User: A phenylalanine on a strand, with isoleucines and charged side chains nearby, marks this site on the putative mRNA interferase YoeB.

The target is: MIYRIEFSKDAQKVIKKWKKSNLPLFKKLEKLIPELSEHPRTGKGHPEPLKGGNDITYSRHITAQDRIIYDILDEEILVSIIELEGHYNDK

The starting nanobody, our first working design, is: QVQLVETGGGLVQPGGSLRLSCTASGFDFEFSAMHWVRQAPGKGLEWLSGIQPLGGLKFYADSVKGRFTISRDNAKNTLYLQMNSLQPDDTAVYFCAKGGFGRSLGYFDYWGQGTQVTVSS

How are changes to it judged?

Advisor: Each candidate is ranked against the working design. Structures and binding effects all come from computer modelling, not measurement. Numbering runs sequentially along each chain, without an antibody scheme.

User: The binder's Gln52, in CDR2, hydrogen-bonds to the target's Ser37 and Tyr3 backbone. What does Gln52Asn do?

Advisor: The candidate ranks far lower, with no reliable placement on the target. Asparagine keeps the amide but is one carbon shorter, so in these surroundings it may not reach both partners.

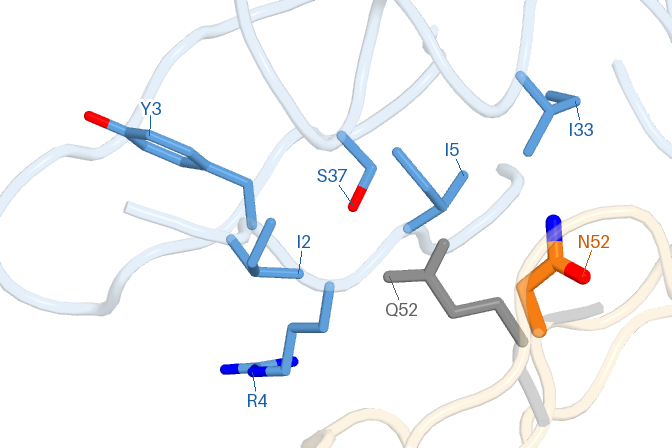
Gln52Asn is shown near target Tyr3 and Ser37, with the old side chain gray, the new one orange and target residues blue. Here and below, any dashes link polar atoms that lie close in one sampled model; a bond that most other predictions lack is treated as absent in the text.

User: In CDR1, Asp28 and Glu30 form salt bridges with target Lys16 and Lys19, while CDR3's Gly100 grazes target Arg4. What about Asp28Pro + Glu30Arg + Gly100Glu?

Advisor: The predicted effect is strongly negative, and the pose is uncertain. Removing two acids and putting a positive charge near the lysines probably hurts, though no change is isolated.

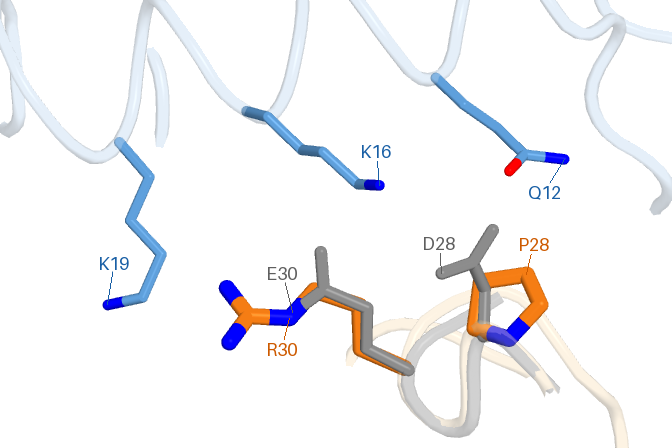
Glu30Arg and Asp28Pro appear with target Gln12, Lys16 and Lys19.

User: Binder Leu57 lies against target Ile2, Pro34, Ser37 and Glu38, and binder Arg103 against target Glu76. How does Leu57Thr + Gly100Ala + Arg103Ser fare?

Advisor: It ranks lower. No dependable structure shows the new contacts, but threonine may cover leucine's patch less well.

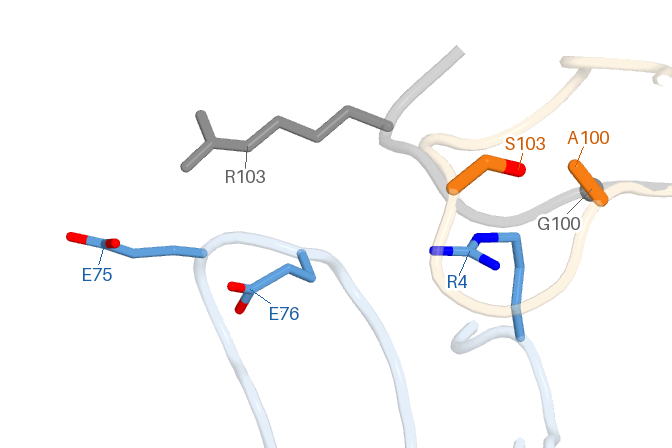
Arg103Ser and Gly100Ala are overlaid on the earlier pose, by target Arg4 and Glu76.

User: And Phe31Ser + Gly55Ile + Arg103Lys? Binder Phe31 nestles among target Phe7, Gln12, Ile15 and Lys16, and Gly55 skims target Glu30 and Pro34.

Advisor: This ranks much lower, without a settled pose. Serine cannot replace the ring's broad nonpolar surface, a plausible cause, although the other changes may contribute.

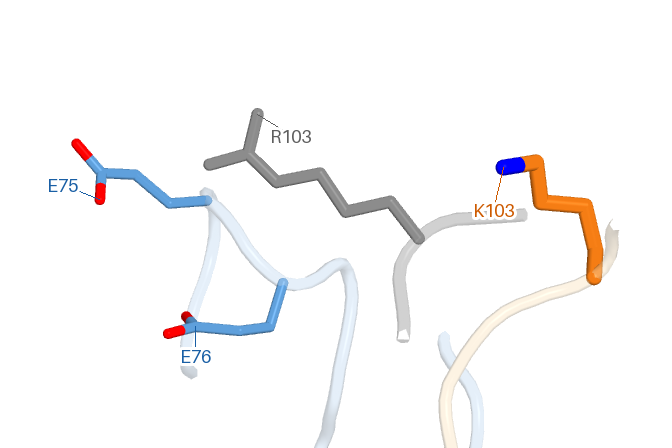
Arg103Lys is superimposed on the earlier pose beside target Glu75 and Glu76.

User: Phe31Ala + Gln52Phe + Phe101His changes that same ring, the hydrogen-bonding glutamine, and a CDR3 residue resting on target Glu6. What follows?

Advisor: A large negative predicted effect, with no trustworthy geometry. Alanine gives up most of the packing surface and phenylalanine lacks glutamine's amide, so two anchors may go at once.

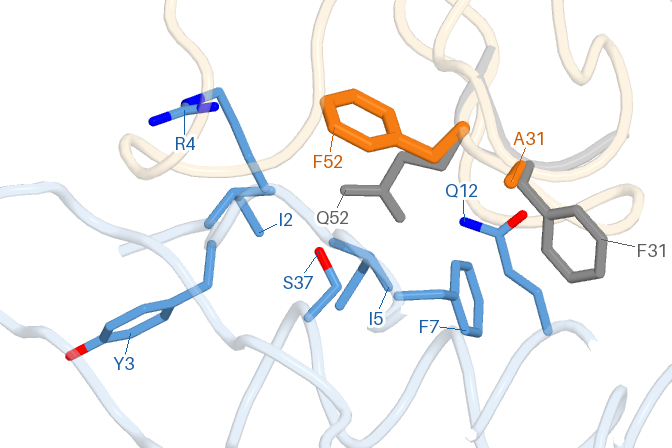
Gln52Phe and Phe31Ala are laid onto the earlier pose near target Tyr3, Phe7 and Ser37.

User: Binder Gly102 lightly touches target Arg4 and Glu76. What happens with Phe31Lys + Gly100Tyr + Gly102Arg?

Advisor: The candidate ranks far lower and cannot be placed confidently. Lysine brings charge to a largely nonpolar patch, and replacing two glycines could strain CDR3; either might be responsible.

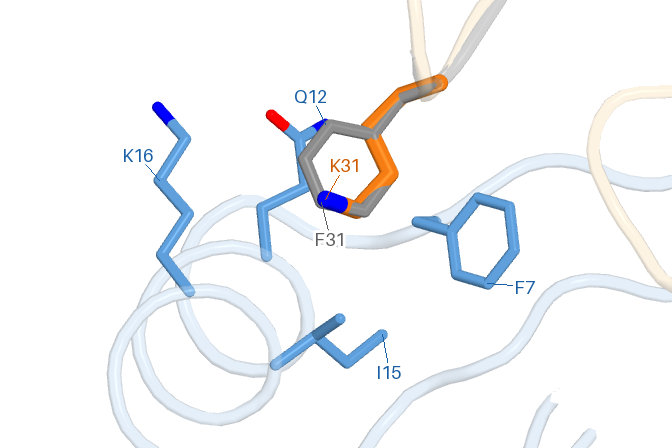
Phe31Lys is mapped onto the earlier pose among target Phe7, Gln12, Ile15 and Lys16.

User: What of Gly56Tyr + Leu57Ile + Arg103Tyr? Binder Gly56 just reaches target Ile33.

Advisor: The predicted effect is negative, with the contacts unresolved. A bulky ring beside a residue branched near its backbone might distort CDR2.

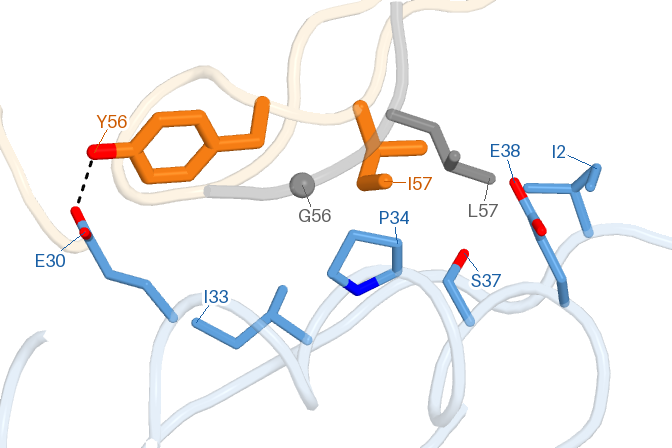
Leu57Ile and Gly56Tyr are drawn with target Ile2, Ile33, Pro34 and Glu38.

User: Binder Pro53 sits against target Ile5 and Phe7. How does Pro53Tyr compare?

Advisor: It ranks lower, and no clear pose emerges. Proline is compact and restrains the loop, whereas tyrosine may be too large here.

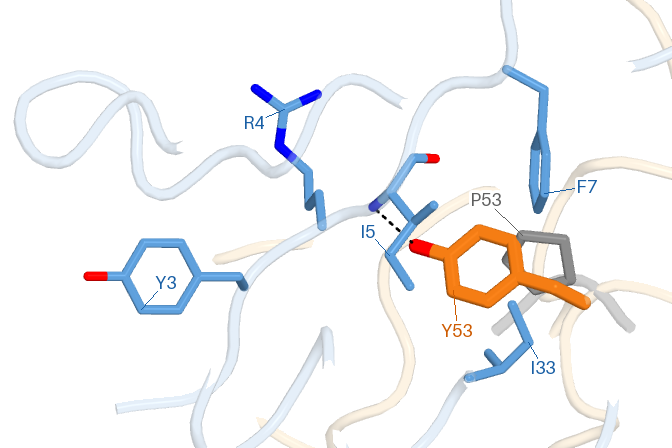
Pro53Tyr is shown beside target Ile5 and Phe7.

User: Leu105 in CDR3 has no consistent target contact. Does Leu105Arg matter?

Advisor: The ranking is essentially unchanged, so the working design stays. Arginine finds no steady partner either, which probably explains it.

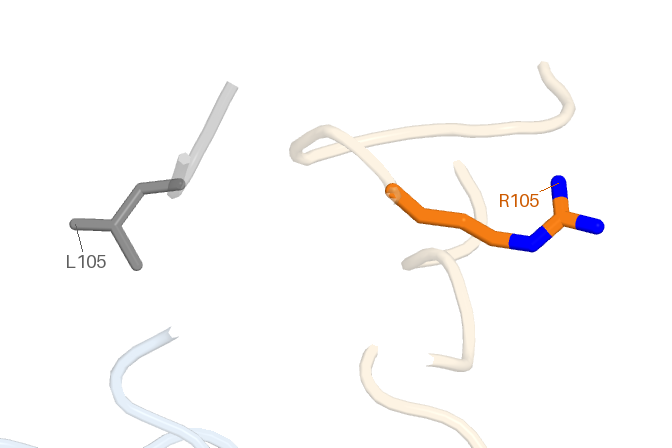
Leu105Arg is shown with the old binder laid onto the new pose and no target residue close enough to draw.

User: Gly100Ala + Phe101Glu + Arg103Ser alters the residues by target Arg4, Glu6 and Glu76, respectively. What is predicted?

Advisor: A positive effect, and this becomes the working design. Ala100 brushes target Arg4 and Glu6, Glu101 only grazes Glu6, and Ser103 has no steady partner. These sparse contacts do not explain the gain. The earlier candidate sharing Gly100Ala + Arg103Ser ranks lower, so the difference lies in keeping Leu57, adding Glu101, or both.

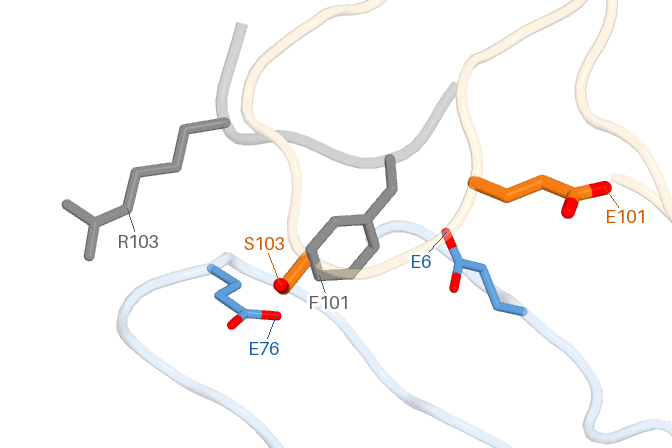
Arg103Ser and Phe101Glu appear near target Glu6 and Glu76, with the old binder laid onto the new pose.

User: Binder Ala33 and Gly106 lack steady contacts, while Leu57 now covers target Ile2, Pro34 and Glu38. What about Ala33Ile + Leu57Ser + Gly106Phe?

Advisor: That ranks lower. Ile33 meets target Arg4, Ser57 hydrogen-bonds to target Glu38, and Phe106 finds no partner. Binder Gln52 gains contacts with target Arg4 and Ile5, while Leu54 loses target Phe26. The lost nonpolar packing may outweigh the additions.

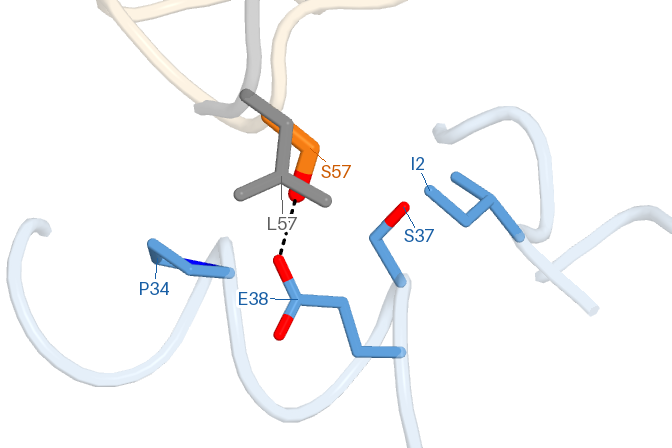
Leu57Ser is drawn among target Ile2, Pro34, Ser37 and Glu38.

User: Gly99 in CDR3 makes no lasting contact with the target. How does Gly99Glu do?

Advisor: It ranks far higher and joins the working design. Glu99 forms a salt bridge with target Arg4, and the backbone of binder Ser103 gains a hydrogen bond to that arginine. The acid likely supplies a missing countercharge and may help organize the loop.

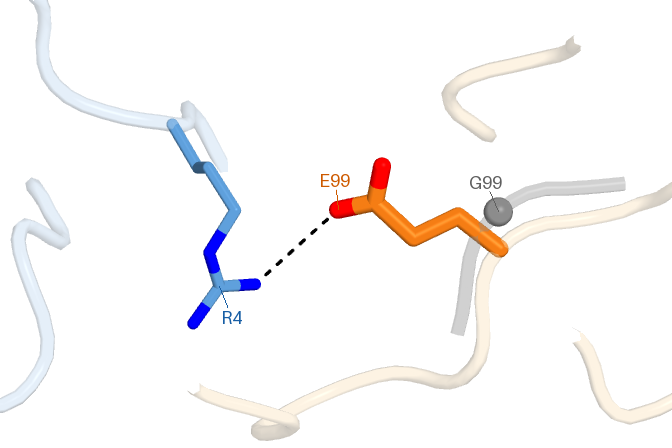
Gly99Glu is shown with target Arg4.

User: Ala33Ile + Gln52Asn + Leu105Arg changes two unengaged residues and the glutamine bonded to target Tyr3 and Ser37. Where does it land?

Advisor: About level, so it is not carried forward. Asn52 keeps both bonds and adds one to the target's Ile5 backbone. Ile33 lies against target Arg4 and Ile5, and Arg105 forms salt bridges with target Glu6 and Glu76, but Ser103 loses its bond to Arg4. That loss, or the cost of burying polar groups, may cancel the gains. Asparagine evidently can reach its partners in this setting.

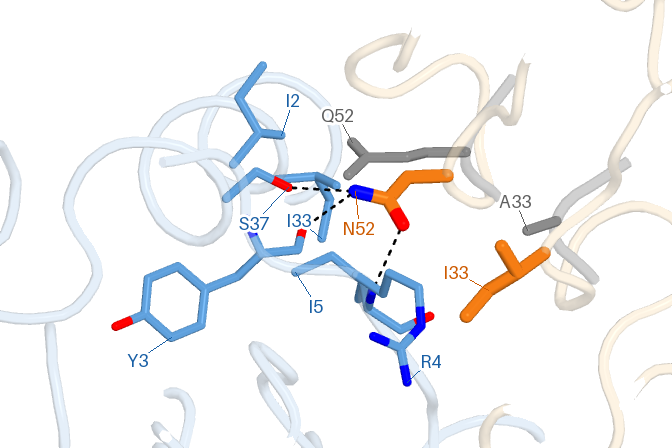
Gln52Asn and Ala33Ile appear with target Tyr3, Arg4, Ile5 and Ser37.

User: And Leu57Thr + Glu99Asn + Glu101Pro, which replaces the packing leucine, the acid paired with target Arg4, and the acid grazing target Glu6?

Advisor: The predicted effect is sharply negative. Thr57 retains only target Ile2, Asn99 scarcely reaches Arg4, and Pro101 still grazes Glu6. Losing the salt bridge along with some packing is the likely cause, despite extra contacts from binder Gln52.

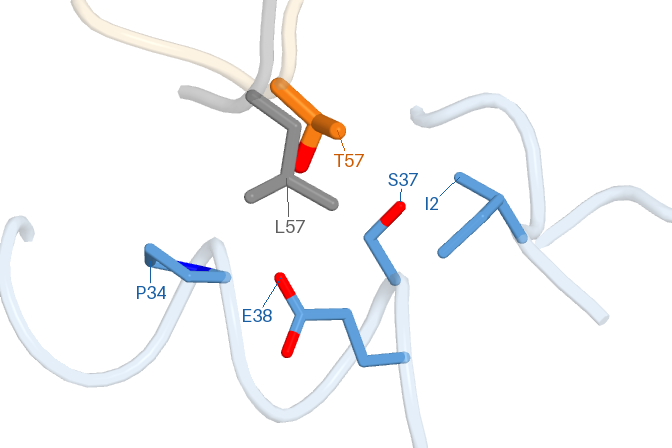
Leu57Thr is shown near target Ile2, Pro34 and Glu38.

User: Binder Pro53 now rests on target Phe7 alone. What does Pro53Arg give?

Advisor: A much lower rank and no credible pose. As with tyrosine, a large side chain probably fits poorly where proline shapes the loop.

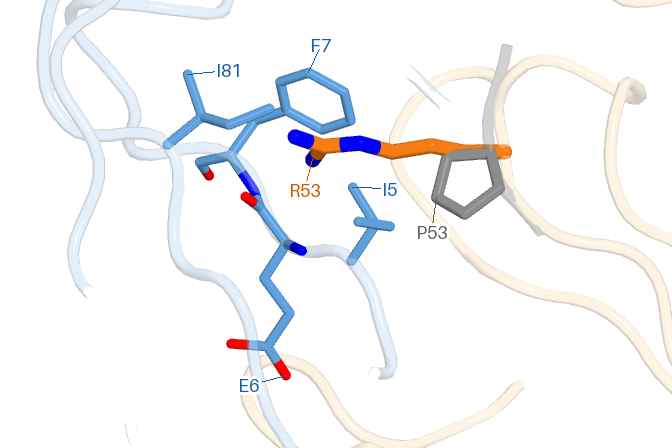
Pro53Arg is overlaid on the earlier pose by target Ile5, Glu6 and Phe7.

User: What does Leu57Thr do by itself, at the patch of target Ile2, Pro34 and Glu38?

Advisor: Its predicted effect is negative. Threonine hydrogen-bonds to Glu38 but gives up leucine's packing, suggesting that nonpolar coverage is worth more here than one polar bond.

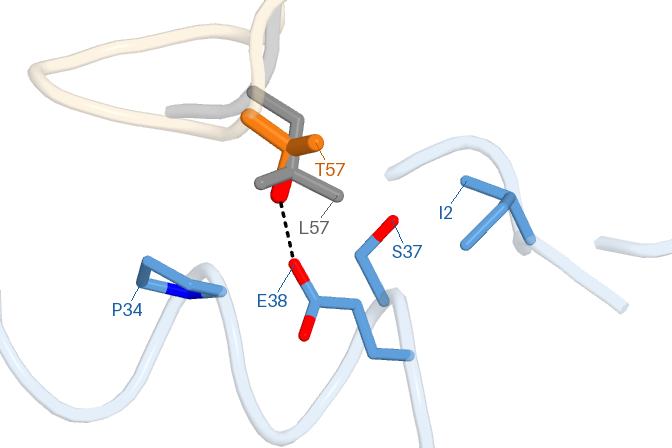
Leu57Thr is drawn with target Ile2, Pro34, Ser37 and Glu38.

User: Glu99Gly + Ala100Gly + Glu101Phe restores three starting residues, replacing the partner of target Arg4 and two light contacts with target Glu6. How does it rank?

Advisor: Far lower. Gly99 has no steady contact, Gly100 and Phe101 merely brush Arg4, and binder Gly102 loses a backbone hydrogen bond to Glu6. This fits an important role for the salt bridge, though three residues change together.

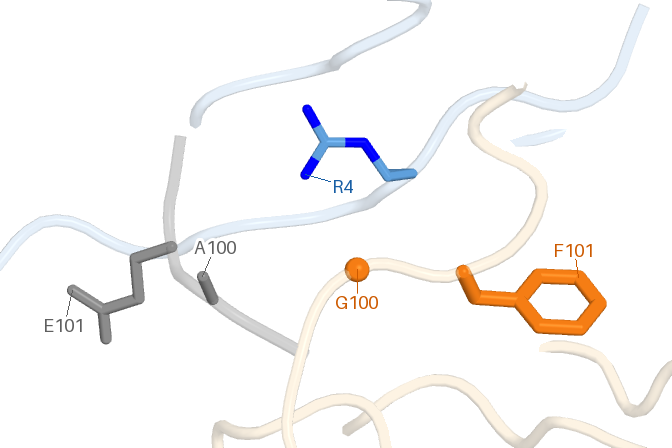
Glu101Phe and Ala100Gly appear by target Arg4, with the old binder laid onto the new pose.

User: How about Leu57Ser + Glu99Asn + Glu101Pro, at the leucine's patch and the acids facing target Arg4 and Glu6?

Advisor: The predicted effect is large and negative. Ser57 hydrogen-bonds to target Glu38, Asn99 has no stable partner, and Pro101 skims Glu6. Binder Gln52 and Pro53 gain contacts with target Ile5, apparently too little to replace the leucine's packing and the charge pair.

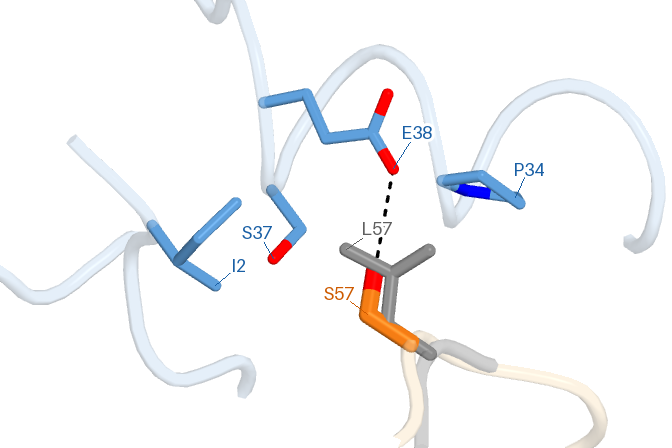
Leu57Ser is shown beside target Ile2, Pro34 and Glu38.

User: Which design ranks highest overall?

Advisor: The one carrying Gly99Glu + Gly100Ala + Phe101Glu + Arg103Ser. It ranks far above the start, and its interface is predicted with moderate confidence.

Its sequence is: QVQLVETGGGLVQPGGSLRLSCTASGFDFEFSAMHWVRQAPGKGLEWLSGIQPLGGLKFYADSVKGRFTISRDNAKNTLYLQMNSLQPDDTAVYFCAKEAEGSSLGYFDYWGQGTQVTVSS

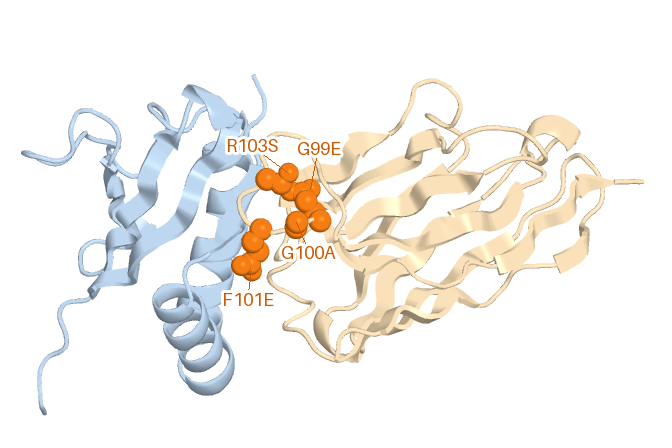
The whole final complex shows the target in pale blue, the binder in pale orange, and side chains that differ from the start as orange spheres.

User: What does this target want from a binder?

Advisor: The predictions favor glutamate at binder position 99, paired with target Arg4, the clearest single gain. Nearby, the backbones of binder Gly102 and Ser103 hydrogen-bond to target Glu6 and Arg4, and Ser104 rests on target Glu76.

In CDR2 they favor compact Pro53 against target Phe7, nonpolar Leu57 across target Ile2, Pro34 and Glu38, and an amide at 52 for target Tyr3 and Ser37. Glutamine is the safer amide, since asparagine is tolerated only alongside other changes. Binder Leu54 and Phe59 add nonpolar packing but are never varied.

In CDR1 they appear to favor aromatic Phe31 by target Phe7 and Ile15, and acids at 28 and 30 facing the target's lysines, though that evidence comes only from combined changes.

They disfavor large residues at 53, small polar ones at 57, and losing the acid at 99. Extra contacts alone do not ensure stronger predicted binding.